# Reading a minibinder's interface with a bacterial RNA polymerase sigma factor

Target, the sigma factor: MGTDAELGAFLEQVERRAFRMAELVTRNPEDALEIVQDAMMKLVERYRDHDSSEWPPLFYRILTHRLRDWQRRRRLRFRWLSVWSDRREDDPDGADPEPPDPVDSDPTRLLQAREGLEALLEALRRLPDRQREAFMLRVWEGLDTRQTARAMGCSEGSVKTHLSRAMETVKREVGAHWP

Starting minibinder: PTEEDMKEMAKSFLRRVYKGTGLLSSPENVAKLEESFAEVDKMNADDAWWFVLKIAGFLYVDYDDRLERGEVQ

Modelled complex:
Amino acid sequence: MGTDAELGAFLEQVERRAFRMAELVTRNPEDALEIVQDAMMKLVERYRDHDSSEWPPLFYRILTHRLRDWQRRRRLRFRWLSVWSDRREDDPDGADPEPPDPVDSDPTRLLQAREGLEALLEALRRLPDRQREAFMLRVWEGLDTRQTARAMGCSEGSVKTHLSRAMETVKREVGAHWP
Amino acid sequence: PTEEDMKEMAKSFLRRVYKGTGLLSSPENVAKLEESFAEVDKMNADDAWWFVLKIAGFLYVDYDDRLERGEVQ
């Protein structure tokens, strides 16, 4: 069973990384911060008494559920606006459906390297949720297959399949942008 | 993308890490970068691709390259 000091250290370790991963999905730093802060509070509220070895998969389970929920709500909201476009929703509390546009590139060799990274990030954004999750948790966060399966709520075999598909798609899309 | 393309991607991203972290002013670090290029050249396509993906994670997740994007003048 972990201590409060260990829990605090874990949260400090993952906060910035979780923010960047959430921001990839939301394209909005305010939404990403809210999602990460909520996931951190839920871990403390519900799982502080769990063994510290369980905190990483539990944290990422909360985070991924919140991100899927955010995306689902955004898709439904967008569809609603398309269908009934002559009546606009009043949303003064900052439910902004449009993240900032990607940075456009200028011609240089340095900009070609930048374009490669941007192409990879866009490919990840376009992946189905579970493929992106498998990629980010396995490759970027370094969770093993078992931990990733726990975070995603699926089998280890499903993690392997999602990751394989994600890597193939990203390789194809990034390769199209690299001279 | 070919195996050579993946190796060139890996080297390009790795050079960006060194430039972004200010390491290229030191001859010792330039030599380390060149040693890393030699190691990349030994990789097969799958290893090179994994390496590209992990460097991309560092550039996006750990480094936060937004400051660099705003400083090109």

The site combined a hydrophobic surface (target Leu117, Leu120, Leu121, Phe135, Trp140 and Met167), an edge running from Lys171 to Trp178, and a basic patch of Arg16, Arg17 and Arg20. The 73-residue binder met it mainly with helices 1 and 3.

All structures, and all verdicts on binding, came from computation rather than measurement. Each candidate carried mutations in the binder and was compared with the incumbent, the best design up to that point.

## The N-terminus and the middle of helix 3

The first candidate changed proline 1 to methionine, methionine 6 to alanine, glycine 20 to leucine and valine 72 to alanine. It was predicted to be neither stronger nor weaker, so the start remained the incumbent. Binder positions 1 and 6 let go of target Lys171, but the pose shifted and binder Asp46 formed a salt bridge with that lysine, perhaps compensating.

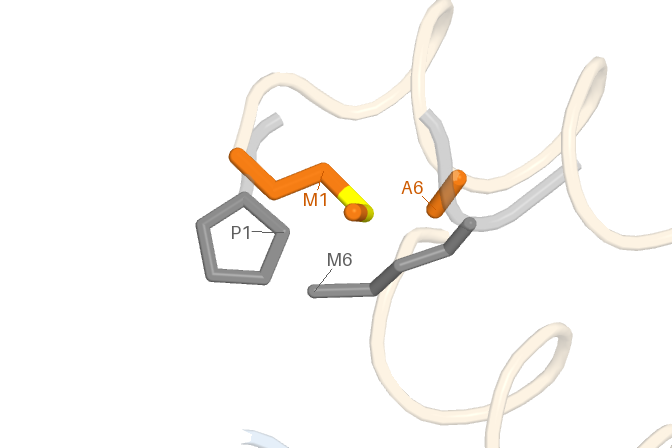
Proline 1 to methionine and methionine 6 to alanine, with the old binder overlaid on the new pose, old side chains gray, new ones orange, and no target residue (otherwise blue) near enough to draw. The close-ups each come from a single predicted structure, whose polar contacts are dashed; the description keeps to bonds found in a majority of the models.

With alanine 56 to glutamate and leucine 59 to histidine, the binder was predicted to hold far more loosely. These helix 3 positions had rested on target Leu120 and Leu117, respectively. The candidate could not be placed reliably, but polar groups would plausibly pay to shed water against leucines that offer no hydrogen bonds in return.

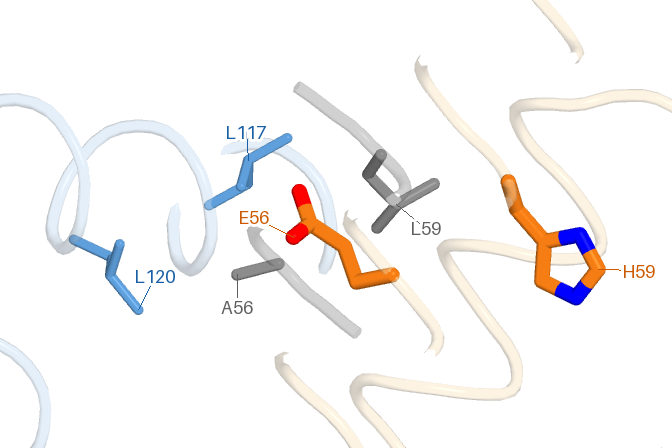
Alanine 56 to glutamate and leucine 59 to histidine, overlaid on the earlier pose beside target Leu117 and Leu120.

Glutamate 8 to tryptophan plus alanine 56 to valine was computed to be strongly unfavorable. No dependable pose emerged. Binder Glu8 had only grazed target Trp178, whereas Ala56 sat against target Leu120. Valine is nonpolar, so a shortage of room at position 56 seemed likely, although neither mutation was tested alone.

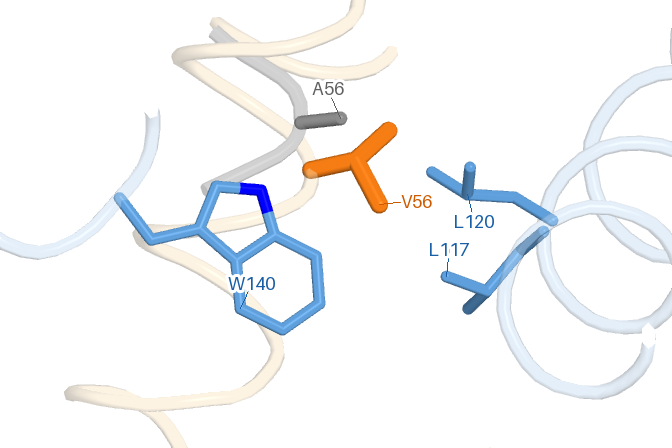
Alanine 56 to valine, with target Leu117, Leu120 and Trp140.

## Helix 3, from the arginine patch to the hydrophobic pocket

Valine 61 to phenylalanine and aspartate 65 to leucine gave a far stronger predicted binder, which became the incumbent. Phe61 kept the valine's contacts with target Arg17 and Trp140 and added Arg20 and Met21, while binder Leu65 lay against target Arg16, where the aspartate had lacked a steady partner. Arginine's long, flat-tipped side chain can support such nonpolar packing. The pose also moved, bringing binder Phe13 onto target Leu120 and Val174, so the gain need not have been local.

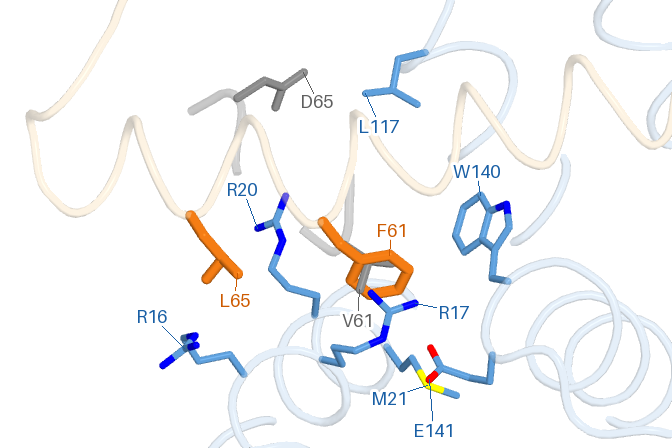
Valine 61 to phenylalanine and aspartate 65 to leucine, with target Arg16, Arg17, Arg20, Met21 and Trp140.

Once leucine 53 went to alanine and aspartate 64 to asparagine, modelled binding was much looser. Leu53 had filled a pocket of target Leu120, Phe135, Met167 and Val170; alanine retained only Phe135 and the backbone hydrogen bond to target Trp140. Binder Asn64 still touched target Arg20 but lacked the salt bridge. Either loss could have contributed.

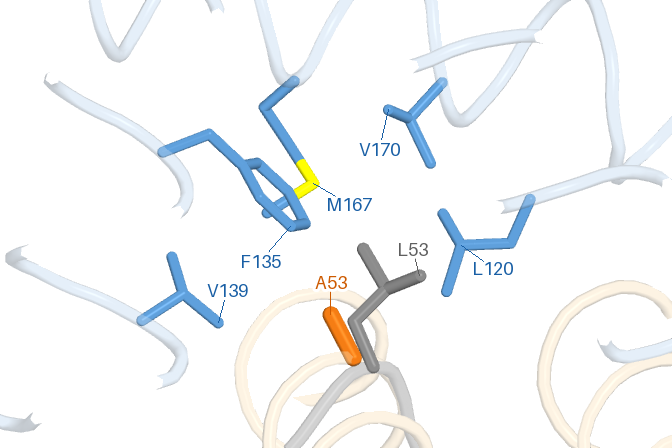
Leucine 53 to alanine, with target Leu120, Phe135, Met167 and Val170.

Aspartate 5 to glutamine, phenylalanine 58 to aspartate, phenylalanine 61 to valine and aspartate 64 to glycine were together predicted to be favorable, and were carried forward along with Leu65. Position 58, previously without a steady partner, made a salt bridge to target Arg17. Binder Val61 gave up target Met21 and Trp140 but lay along the arginine patch, and Gly64 traded the salt bridge with target Arg20 for a backbone hydrogen bond. Binder Gln5 merely brushed target Trp178. The credit could not be divided, but a ring at 61 was evidently dispensable here.

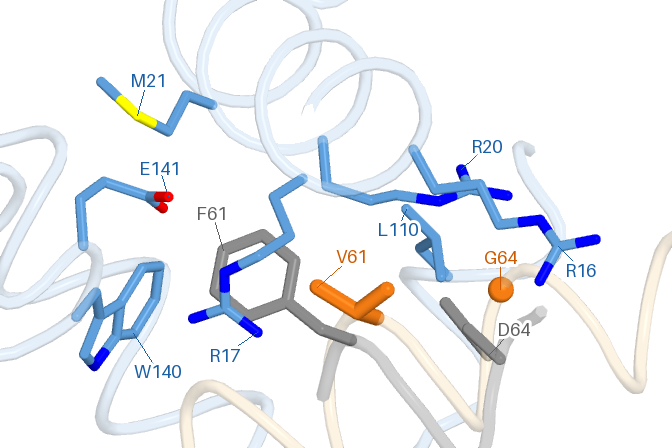
Phenylalanine 61 to valine and aspartate 64 to glycine, with target Arg16, Arg17, Arg20 and Trp140.

## The aromatic residues and their surroundings

The next candidate changed phenylalanine 13 to isoleucine, lysine 19 to arginine, glycine 20 to tyrosine and tryptophan 49 to glutamate. It was by far the weaker binder in prediction, and had no trustworthy pose. Phe13 had covered target Gly116, Leu120 and Val174, and binder Trp49 had covered target Lys171 and Val174. Losing those rings was a likely cause, though a tyrosine at 20 might also have crowded the target.

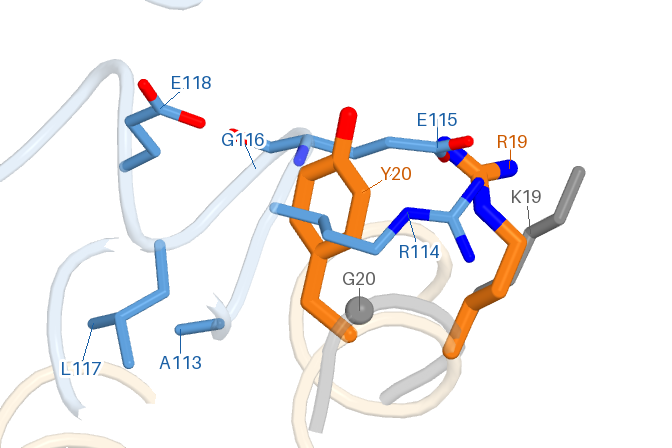
Glycine 20 to tyrosine and lysine 19 to arginine, overlaid on the earlier pose beside target Ala113 through Glu118.

With tryptophan 49 to aspartate, lysine 54 to leucine, tyrosine 60 to tryptophan and valine 61 to aspartate, the binder was again expected to hold far more loosely. Its placement was uncertain, leaving only the old contacts as evidence. An acid once more replaced Trp49, and a larger ring may have fitted poorly where Tyr60 had nestled among target Arg20, Leu117, Leu121 and Trp140.

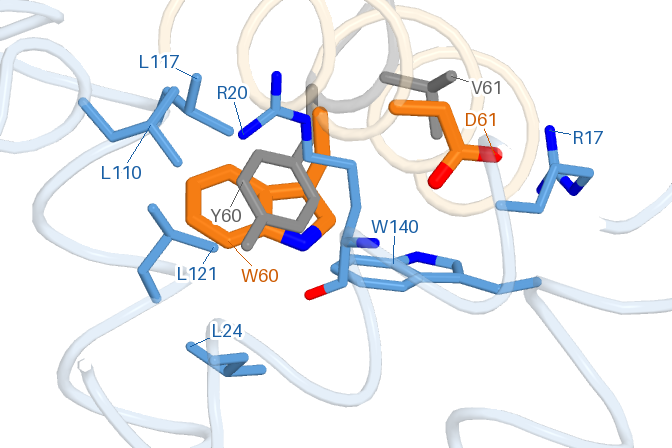
Tyrosine 60 to tryptophan and valine 61 to aspartate, overlaid on the earlier pose beside target Arg17, Arg20, Leu121 and Trp140.

Glutamate 8 to phenylalanine with threonine 21 to methionine had no clear predicted effect, and the incumbent stayed. Phe8 newly reached target Trp178, while binder Met21 touched target Leu117 as the threonine had. The added packing may have been too peripheral to matter.

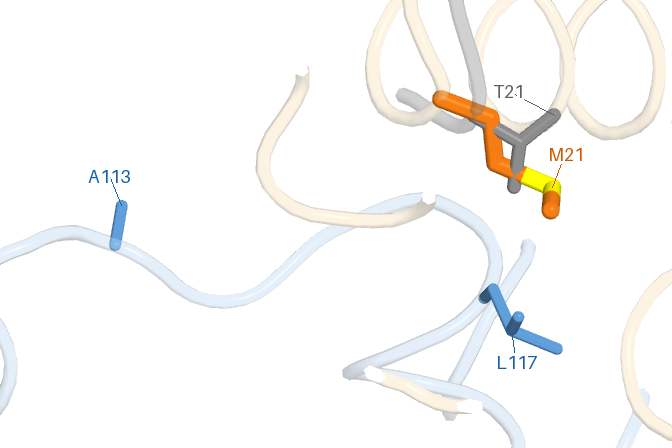
Threonine 21 to methionine, with target Ala113 and Leu117.

Leucine 53 to valine and tyrosine 60 to phenylalanine produced a weaker predicted binder. The shorter Val53 kept target Phe135 and Met167 but no longer reached Leu120 or Val170. Binder Phe60 preserved the ring's packing but, lacking a hydroxyl, lost the hydrogen bond to the backbone of target Arg20. Both conservative mutations thus removed something specific.

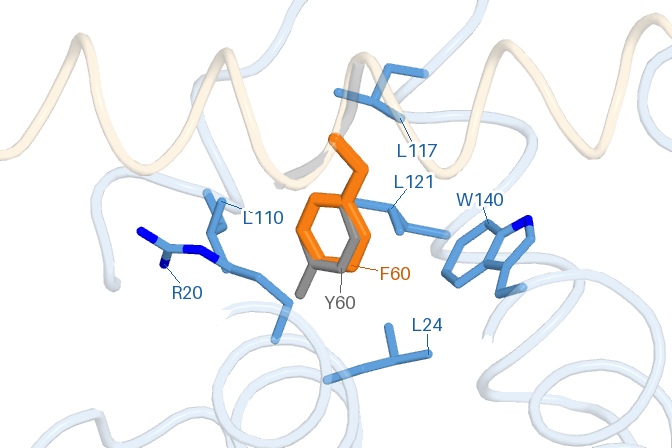
Tyrosine 60 to phenylalanine, with target Arg20, Leu117, Leu121 and Trp140.

## Helix 1 and the edge of the site

After arginine 16 to lysine and glycine 64 to asparagine, the design was predicted to bind as before. Binder Arg16 had hydrogen-bonded to the backbone of target Val174; lysine instead engaged target Glu115 through a salt bridge and His177 through its backbone. Binder Asn64 leaned on target Arg20 without glycine's hydrogen bond. Its tolerance here suggested that Ala53 was the costlier part of the earlier Ala53 and Asn64 pair.

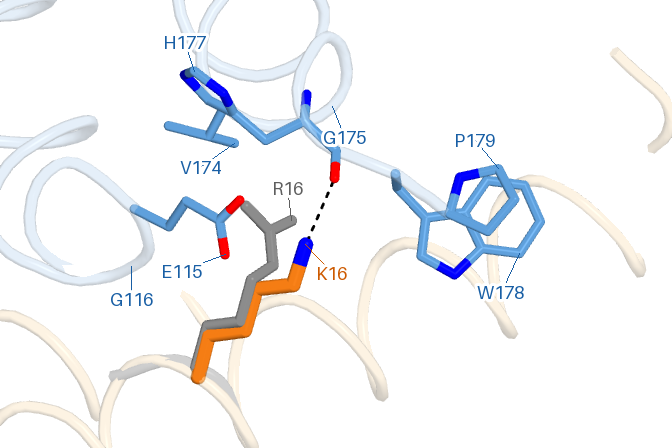
Binder arginine 16 to lysine, with target Glu115, Val174 and His177.

Glutamine 5 to glutamate, methionine 6 to glutamine, arginine 15 to tyrosine and proline 27 to glutamate were computed to be about neutral. Tyr15 gained contact with target Trp178, as did binder Glu8 and Lys11, while the other mutated positions made little or no contact. Gathering side chains around that tryptophan again brought no net benefit.

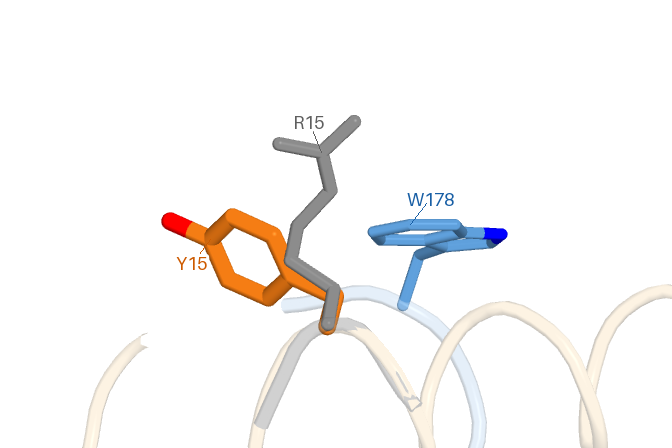
Arginine 15 to tyrosine, with target Trp178.

## The contact face of helix 3 and its flanks

Another candidate changed glycine 20 to leucine, tryptophan 50 to aspartate, lysine 54 to aspartate and leucine 65 to aspartate. It was predicted to be much weaker than the incumbent. Trp50 had spread over target Arg138, Val139 and Leu163, whereas aspartate only skimmed Val139 and Met167. The charges looked better, since binder Lys54 no longer faced target Arg17 and binder Asp65 paired with target Arg16 and Arg20. With Leu20 tolerated earlier, the lost tryptophan was the leading suspect.

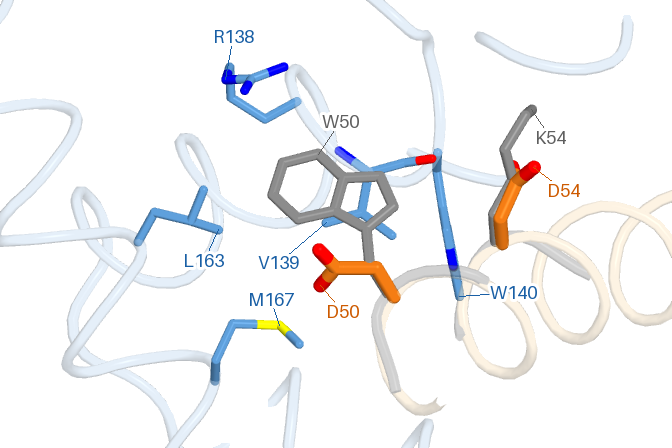
Tryptophan 50 to aspartate and lysine 54 to aspartate, with target Arg138, Val139, Trp140 and Leu163.

With glutamate 8 to tyrosine and leucine 53 to phenylalanine, modelled binding stayed about level. Tyr8 settled against target Trp178. Binder Phe53 kept all of leucine's partners and extended to target Lys171 and Val174, so the pocket appeared to accept extra bulk without rewarding it.

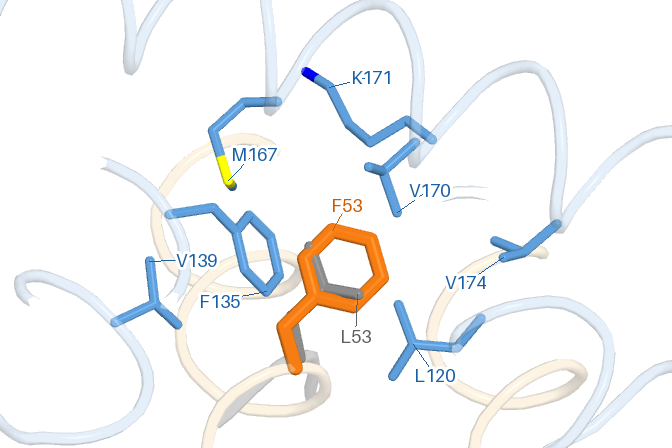
Leucine 53 to phenylalanine, with target Leu120, Phe135, Met167, Val170, Lys171 and Val174.

Arginine 16 to histidine plus leucine 67 to lysine made little predicted difference. Binder His16 hydrogen-bonded to target Glu115 instead of the Val174 backbone, and binder Lys67 lost leucine's contact with target Leu110. Both positions seemed permissive.

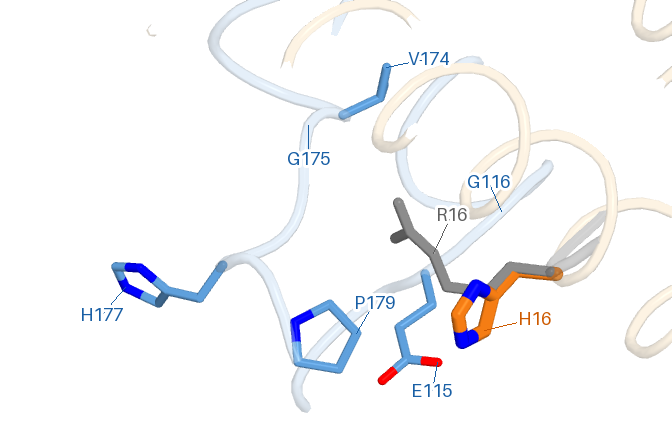
Binder arginine 16 to histidine, with target Glu115 and Val174.

Leucine 53 to valine, valine 61 to glutamate, leucine 67 to glutamate and arginine 69 to alanine gave a weaker binder by computation. Val53 again fell short of target Leu120 and Val170. Binder Glu61 lost target Arg20 and formed no salt bridge, binder Glu67 left target Leu110, and position 69 stayed out of contact. The repeated decline with Val53 pointed to an underfilled pocket, without isolating it.

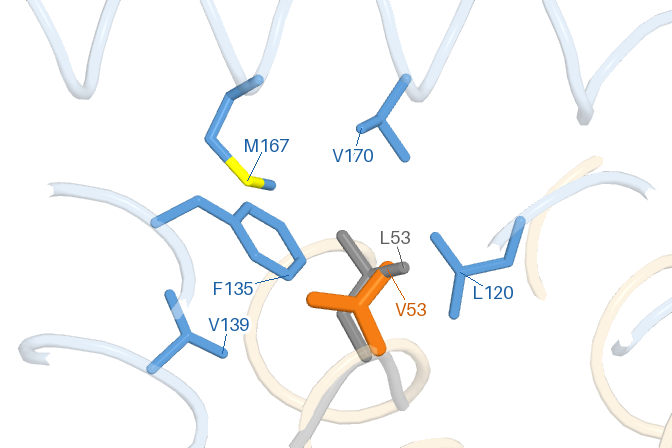
Leucine 53 to valine, with target Leu120, Phe135, Met167 and Val170.

With glutamate 8 to lysine, methionine 9 to alanine, leucine 65 to aspartate and glutamate 68 to glutamine, the design was expected to bind much as the incumbent did. Position 8 stayed free, and Ala9 surrendered most of methionine's packing on target Gly175 and Trp178. Binder Asp65 exchanged packing for salt bridges to target Arg16 and Arg20, while binder Gln68 reduced its salt bridge with Arg20 to a hydrogen bond. Gains and losses may have cancelled.

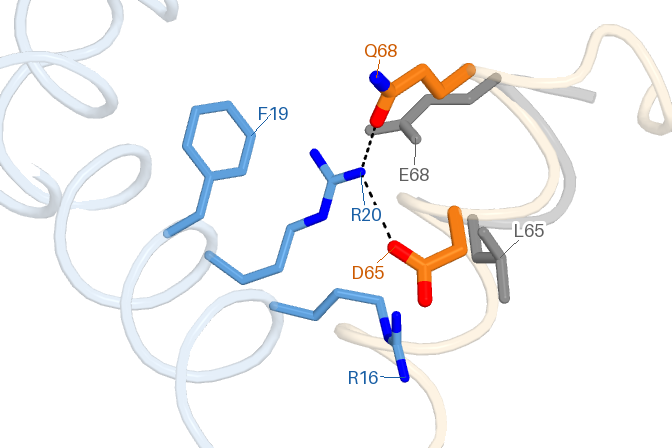
Leucine 65 to aspartate and glutamate 68 to glutamine, with target Arg16, Phe19 and Arg20.

## The whole interface

The best design overall carried aspartate 5 to glutamine, phenylalanine 58 to aspartate, aspartate 64 to glycine and aspartate 65 to leucine. It ranked far above the start in predicted binding, with a confidently modelled interface.

Its sequence: PTEEQMKEMAKSFLRRVYKGTGLLSSPENVAKLEESFAEVDKMNADDAWWFVLKIAGDLYVDYGLRLERGEVQ

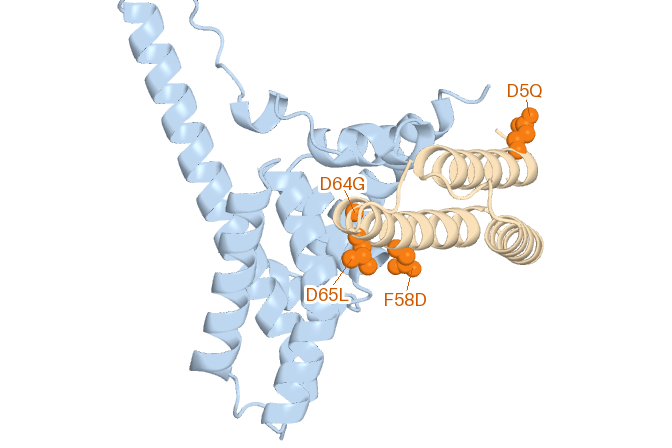
The final complex, with the target pale blue, the binder pale orange and side chains differing from the start as orange spheres.

The predictions favored a closely fitted hydrophobic core, though every candidate mixed several mutations. On the binder, that meant leucine or phenylalanine at 53, a small alanine at 56, a nonpolar Leu59, large rings at Phe13, Trp49 and Trp50, and tyrosine at 60 for both packing and a hydrogen bond. Against the target's arginines they favored a blend of acids (Asp58, Glu68), nonpolar packing (Val61) and backbone contact (Gly64), with leucine or aspartate acceptable at 65.

Extra contacts around target Trp178 earned no clear predicted gain. The things to avoid were acids at binder positions 49, 50 and 56, added bulk at 56, and a shortened side chain at 53.